User: The target is a glutaredoxin domain-containing protein.

Target sequence: MTFQITVYSKSACPQCDSAKKLLQSRSLPFEEIKIDDEAERLAFYAKCGPSVRQMPQIFINNQRVGGLAGLQAALAQISQ

Starting minibinder: GSRKERKERMKRRLRRFFRRKLRRKVRAGEVSPRQRRRMERRFERALEQLPPEQENAGKAIIPIILAA

Folding the sequences together gives this model.
Amino acid sequence: MTFQITVYSKSACPQCDSAKKLLQSRSLPFEEIKIDDEAERLAFYAKCGPSVRQMPQIFINNQRVGGLAGLQAALAQISQ
Amino acid sequence: GSRKERKERMKRRLRRFFRRKLRRKVRAGEVSPRQRRRMERRFERALEQLPPEQENAGKAIIPIILAA
């Protein structure tokens, strides 16, 4: 079983840094897609959902878990 | 509604999603009765620990449980 993890991020983003550090501390490989262009980032938020307004946005096996709190909740259940 | 009510609604939605995917695997012959019971127990434990605000995390773990 492998976890395909993607972290959508931007520059100057402390919660993005925390998410990457958390994944690294668990030795979980991930792809980072940094979106620093504001227009592109707003389009991405719209695709994620009407309430999505900030980075990071994390996907595990093509399912969005949300931001840092969603990643923490998902990883807690996976380690069981 | 209350936080308890929101969690119960989340659990109902996640159970529906889980059962649909599990049924597909059972019909495909990919899951033994022993495996099915383990997957169901694992899923129910995850539901009890999941905050009502993290339904997306719940959706993400279901395919992982079903692949184990």

All structures and effects on binding here are computed predictions, not measurements.

The first trial is A46I+N56E. Binder A46, in helix 2, rests against target Q77, and N56, in helix 3, against target V65. What happens?

Reply: The pair underperforms the starting design in silico, and no reliable bound arrangement emerges. Added bulk at 46 or negative charge at 56 could be responsible.

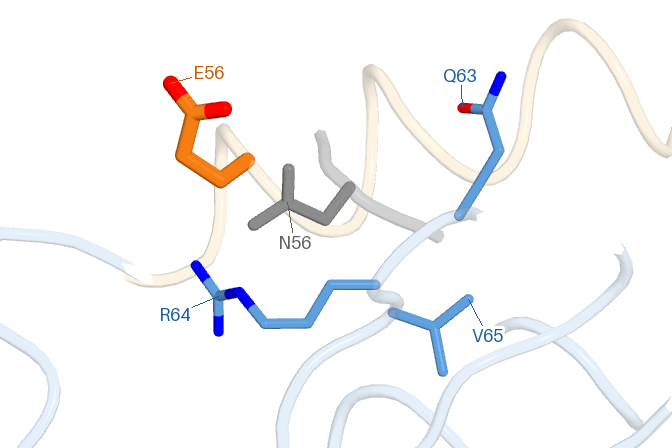
N56E near target Q63, R64 and V65, with the old side chain gray, the new one orange and target residues blue. Dashes in these pictures mark polar contacts in a single prediction; the description keeps to bonds found in a majority of the models.

User: What about K59E alone? Binder K59, in helix 3, lies against target Q63.

Reply: It is predicted to weaken binding, and the binder's placement becomes uncertain. Lysine's long chain or positive charge may suit this site better than glutamate does.

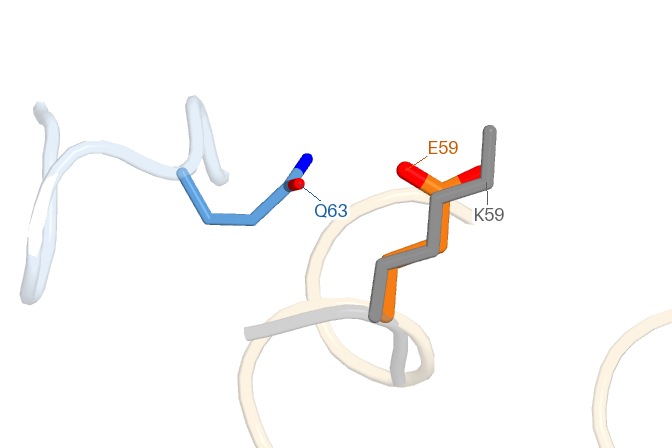
K59E beside target Q63, with the variant overlaid on the earlier design's pose.

User: R42N+Q49N changes helix 2, where R42 grazes target Q77 and I78, and Q49 hydrogen-bonds to target Q77. How does it fare?

Reply: It scores below the starting design, with no dependable complex to inspect. Both side chains get shorter, so they may no longer reach target Q77.

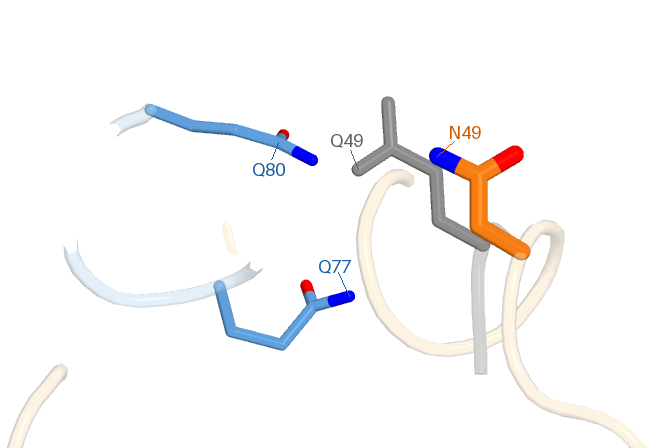
Q49N with target Q77 and Q80.

User: And R9K+N56D? Binder R9, in helix 1, has no lasting target contact, while N56 touches target V65.

Reply: This is a predicted loss, again without a clear placement. Both pairs with an acid at 56 lose, which casts suspicion on that change, though neither isolates it.

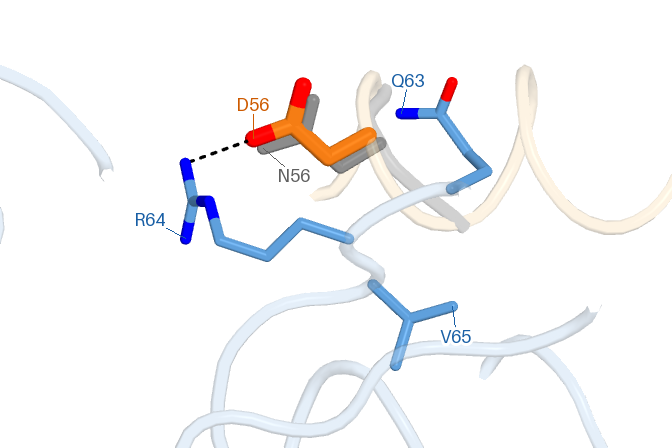
N56D with target Q63, R64 and V65.

User: In F17E+P63L, binder F17 in helix 1 has no regular partner on the target, and P63 in helix 3 brushes target M1. What is predicted?

Reply: Binding is predicted to be much stronger, and this becomes the best design so far. Binder L63 packs against target Q63, while E17 stays off the interface. Binder N56, A57 and I64 gain contacts with target R64, G70 and A74, respectively. Binder Q49 loses its hydrogen bond to target Q77, and Q54 and A57 lose contact with target A73 and A74, respectively.

Leucine adds a nonpolar surface and restores the backbone NH that proline lacks, which may steady helix 3. E17 could also contribute through the binder's fold.

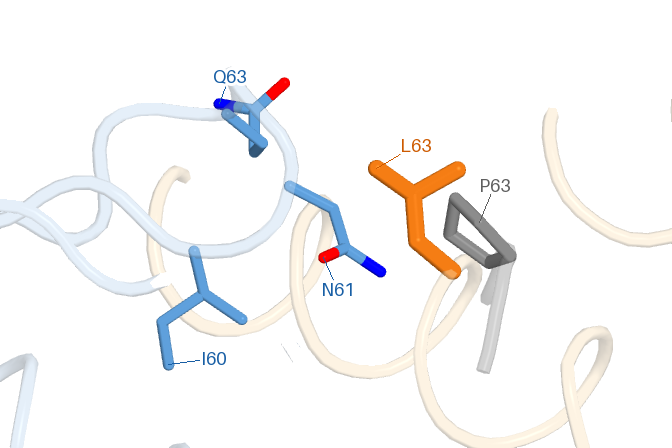
P63L with target I60, N61 and Q63.

User: What does L63M+I64Y do? In helix 3, L63 touches target Q63, and I64 sits among target F3, A74, Q77 and I78.

Reply: It brings a large predicted loss and leaves the binding arrangement unresolved. Tyrosine may be too big for the mostly nonpolar patch around position 64, although methionine may share the blame.

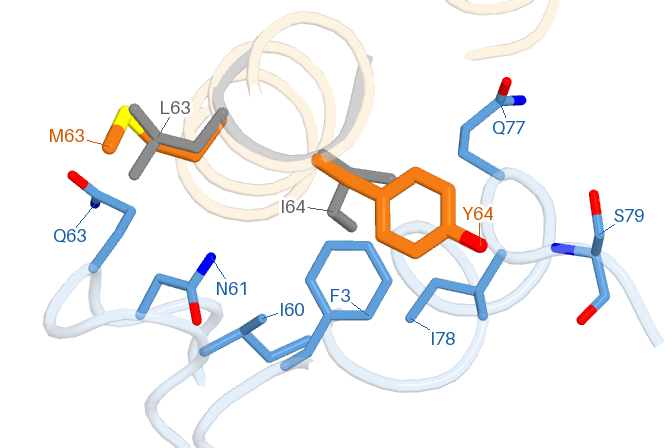
L63M+I64Y overlaid on the earlier design's pose, with target residues including F3, Q63, Q77 and I78.

User: How about A46G+L50V? Binder A46 leans on target Q77, and L50, in the loop after helix 2, skims target A73.

Reply: The pair scores far below the best design so far. G46 and V50 make only glancing contact with those partners. Binder I61 gains target A73, but Q54 loses both its packing with target A69 and its hydrogen bond to the G70 backbone. Glycine may loosen the helix, or branched valine may reshape the loop.

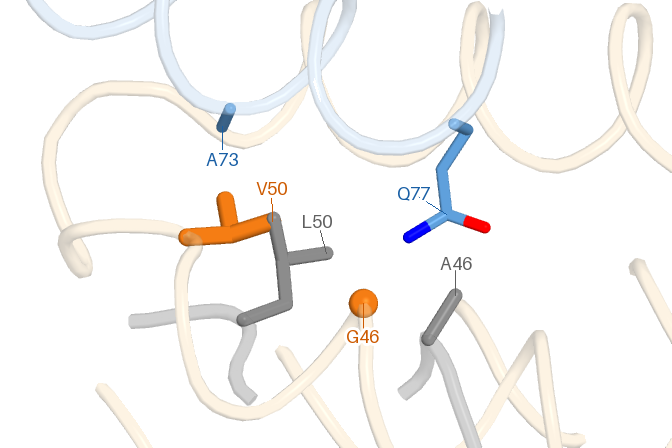
A46G+L50V with target A73 and Q77.

User: Q54D replaces that loop glutamine, which contacts target A69 and bonds to the G70 backbone. What follows?

Reply: Predicted binding is much weaker. D54 hardly reaches either residue. Binder A60 and I61 lose contact with target Q63 and A74, respectively, although R42 gains a hydrogen bond to target Q77. A short, charged side chain probably suits this small nonpolar surface poorly.

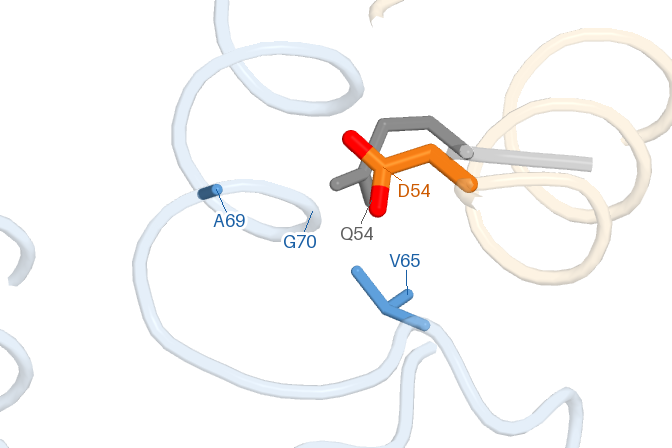
Q54D with target V65, A69 and G70.

User: And Q49K? In the best design so far, binder Q49 has no persistent target contact.

Reply: Predicted binding is about the same, and the replacement is not kept. K49 also stays clear of the target, which may explain the tolerance. Binder R42 gains a hydrogen bond to target Q77 without evident benefit.

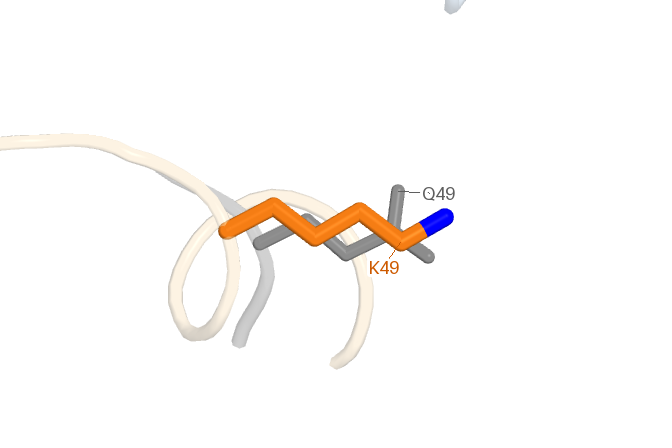
Q49K, with no target residue near enough to draw.

User: What about Q54M? The binder's glutamine again starts against target A69, hydrogen-bonded to the G70 backbone.

Reply: It outperforms the best design so far in silico and is carried forward. M54 keeps the contact with target A69 without the hydrogen bond, and binder A67 gains target F3. Aspartate and methionine both give up that bond, with opposite outcomes, so reach and nonpolar packing seem to matter more here.

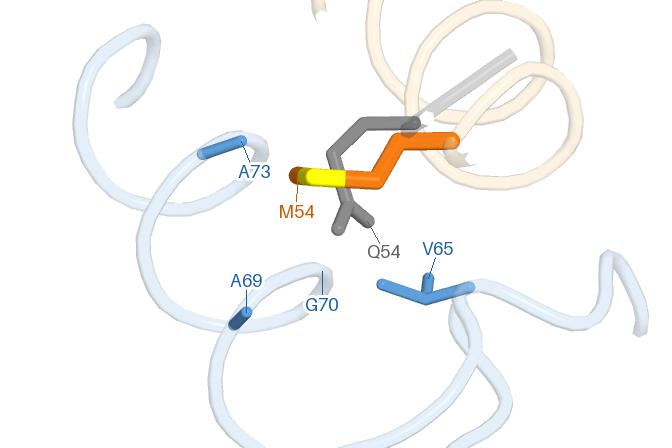
Q54M with target V65, A69, G70 and A73.

User: In L50I+I61V, binder L50 lightly touches target A73, and I61 in helix 3 presses on target Q77. How does that go?

Reply: It is predicted to weaken binding sharply, and no trustworthy complex results. Valine shortens the side chain facing target Q77, while isoleucine moves a branch next to the loop backbone. Either might disturb the fit.

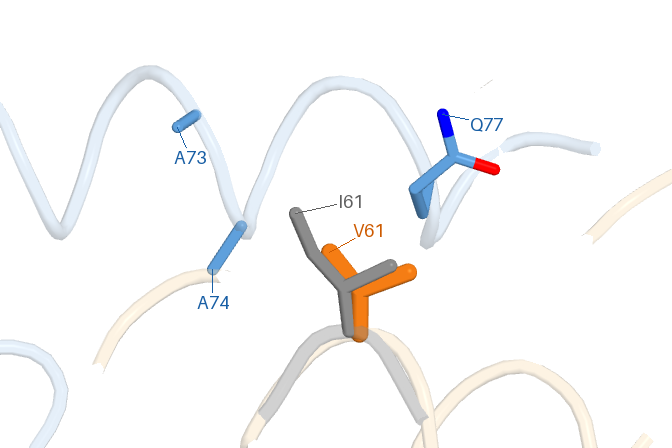
I61V with target A73, A74 and Q77.

User: What of I61M+I64V? Binder I61 meets target Q77, and I64 meets target F3, A74, Q77 and I78.

Reply: The result is a large predicted loss. M61 adds target A73, while V64 loses target A74 and retains the other three partners. Valine may underfill the patch, or flexible methionine may fit less snugly despite its wider reach.

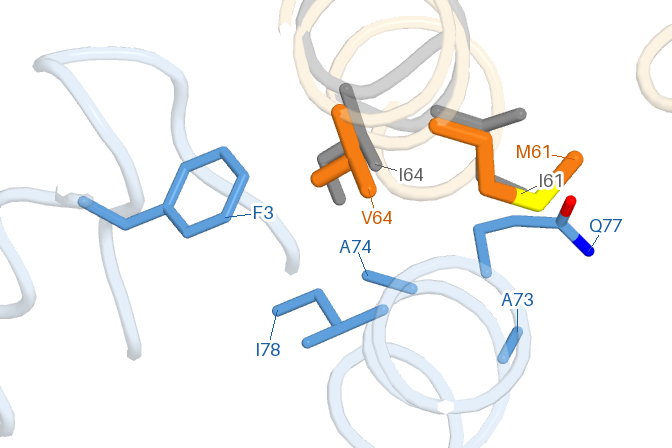
I61M+I64V with target F3, A73, A74, Q77 and I78.

User: For A46N+N56Y, binder A46 now only grazes target Q77, and N56 lies along target R64 and V65. What is the outcome?

Reply: It underperforms by a wide margin in silico. Yet N46 packs against and hydrogen-bonds to target Q77, and Y56 keeps both strand partners. The contacts do not explain the loss.

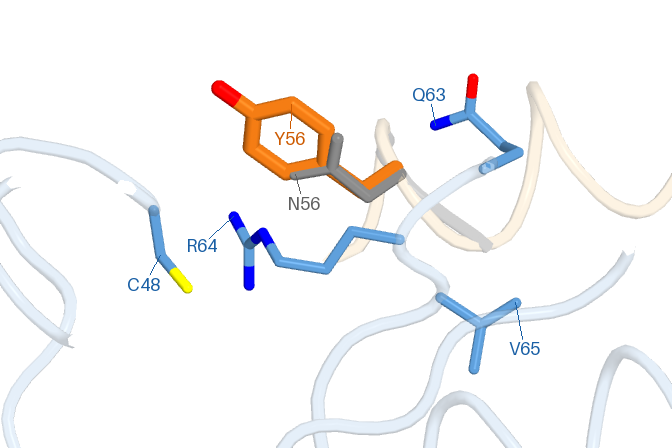
N56Y with target C48, Q63, R64 and V65.

User: And L50K+N56Y, starting from binder L50 at the edge of target A73 and N56 against target R64 and V65?

Reply: This scores far below the best design so far. K50 still skims target A73, while Y56 shifts to target V65 and G66. Binder E53 gains target A73, A57 trades target G70 for V65, and M54 loses target A69. Tyrosine appears in two heavy losses, suggesting that 56 has little room, though it is not tested alone.

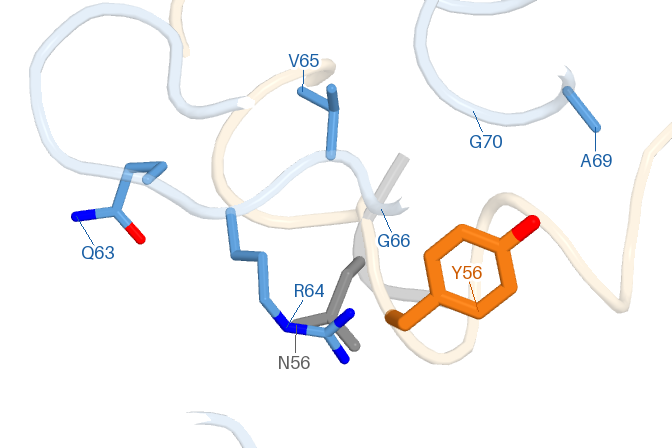
N56Y with target residues including R64, V65, G66 and A69.

User: G1P+N56S changes the binder's first residue, which has no stable target contact, and the asparagine against target R64 and V65. What happens?

Reply: The pair gives a predicted gain and becomes the best design so far. S56 packs against target R64 and hydrogen-bonds to its backbone, while P1 stays off the interface. Small serine may let helix 3 settle close to the strand, although an effect of proline cannot be excluded.

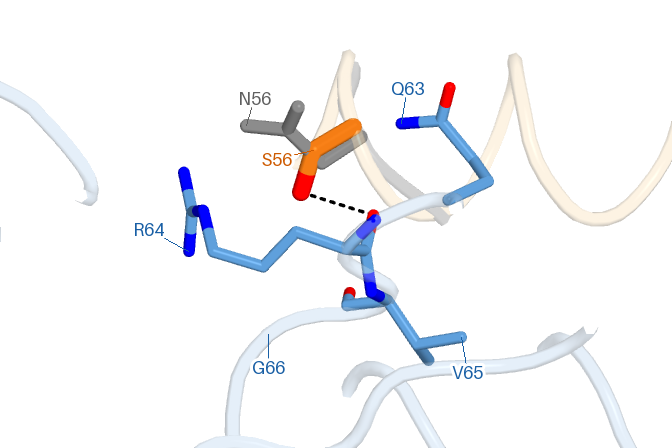
N56S with target Q63, R64, V65 and G66.

User: How does P51S+A68P fare? Binder P51 is in the loop before helix 3 and A68 ends the chain, and neither consistently touches the target.

Reply: It is predicted to strengthen binding, so both replacements are kept. S51 makes no lasting contact, and P68 just brushes target M1. Binder R42 gains a hydrogen bond to target Q77, while S56 loses its bond to the target R64 backbone and I61 loses target A74. These contacts offer no clear explanation; altered backbone flexibility is one possibility.

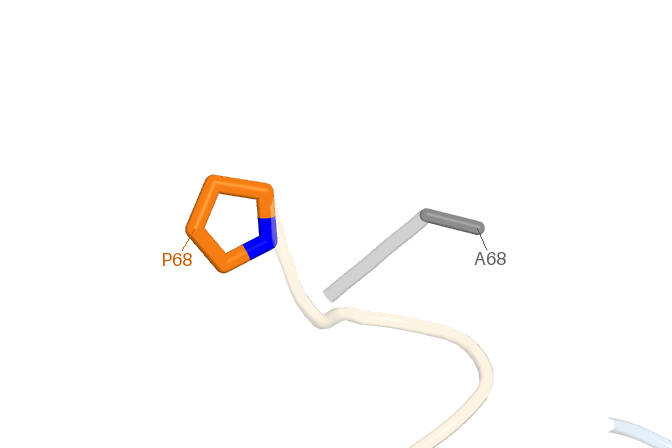
A68P, with the old binder overlaid on the new pose and no target residue near enough to draw.

User: What about R42N+A57I? Binder R42 hydrogen-bonds to the side chain and backbone of target Q77. A57, in helix 3, touches target G70 and shares a backbone-to-backbone hydrogen bond with target V65.

Reply: Predicted binding is far weaker, and the binder cannot be placed reliably. Isoleucine may push the two backbones apart, and asparagine probably lacks arginine's reach. The pair does not separate these effects.

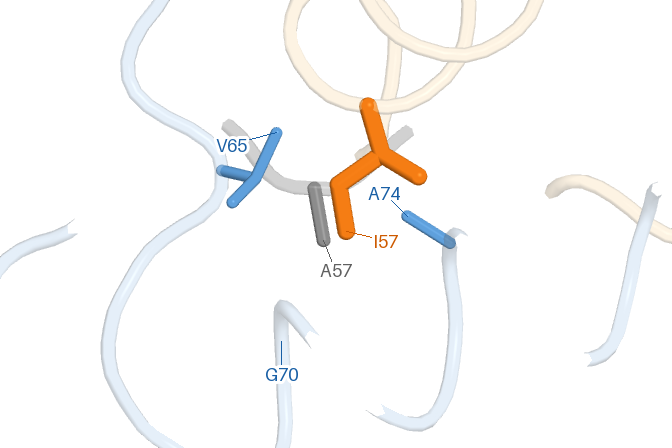
A57I with target V65, G70 and A74.

User: Which design is best overall?

Reply: The one carrying G1P+F17E+P51S+Q54M+N56S+P63L+A68P. It scores far above the starting design, and its interface is predicted with confidence.

Final sequence: PSRKERKERMKRRLRREFRRKLRRKVRAGEVSPRQRRRMERRFERALEQLSPEMESAGKAIILIILAP

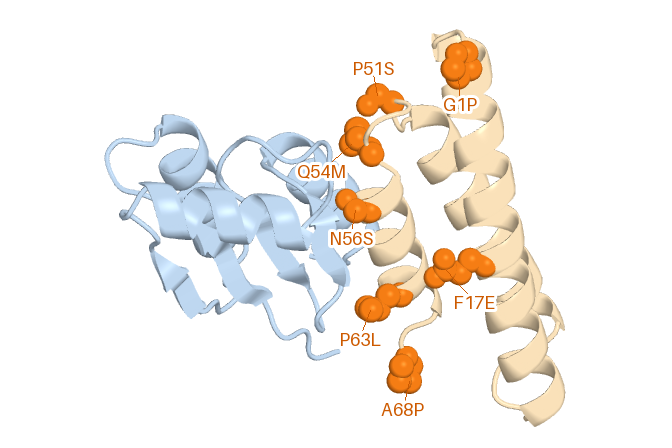
The whole final complex, with the target pale blue, the binder pale orange and side chains that differ from the start as orange spheres.

User: What does this target want from a binder?

Reply: The predictions favor a helix laid across the target's Q63 to G66 strand and the helix that follows it. Nonpolar binder side chains carry much of the interface: I64 against target F3, A74, Q77 and I78, I61 against A73 and Q77, I65 against Q77, L63 against F3 and N61, and A67 against F3.

Along the strand, they favor small binder residues. S56 touches target R64 and, in the final complex, bonds to the V65 backbone, while A57 makes a backbone bond to target V65 and A60 rests against it. Around this core, long binder side chains appear useful: M54 on target A69, K59 on target Q63, and R42 hydrogen-bonding to target Q77.

The clearest things to avoid, from single replacements, are aspartate at binder position 54 and glutamate at 59. With less certainty, because they come in pairs, the predictions also disfavor acids or tyrosine at 56, bulk at 57, proline at 63, and the replacements tried for binder R42, A46, L50, I61 and I64. Overall, they seem to favor close fit over simply adding hydrogen bonds.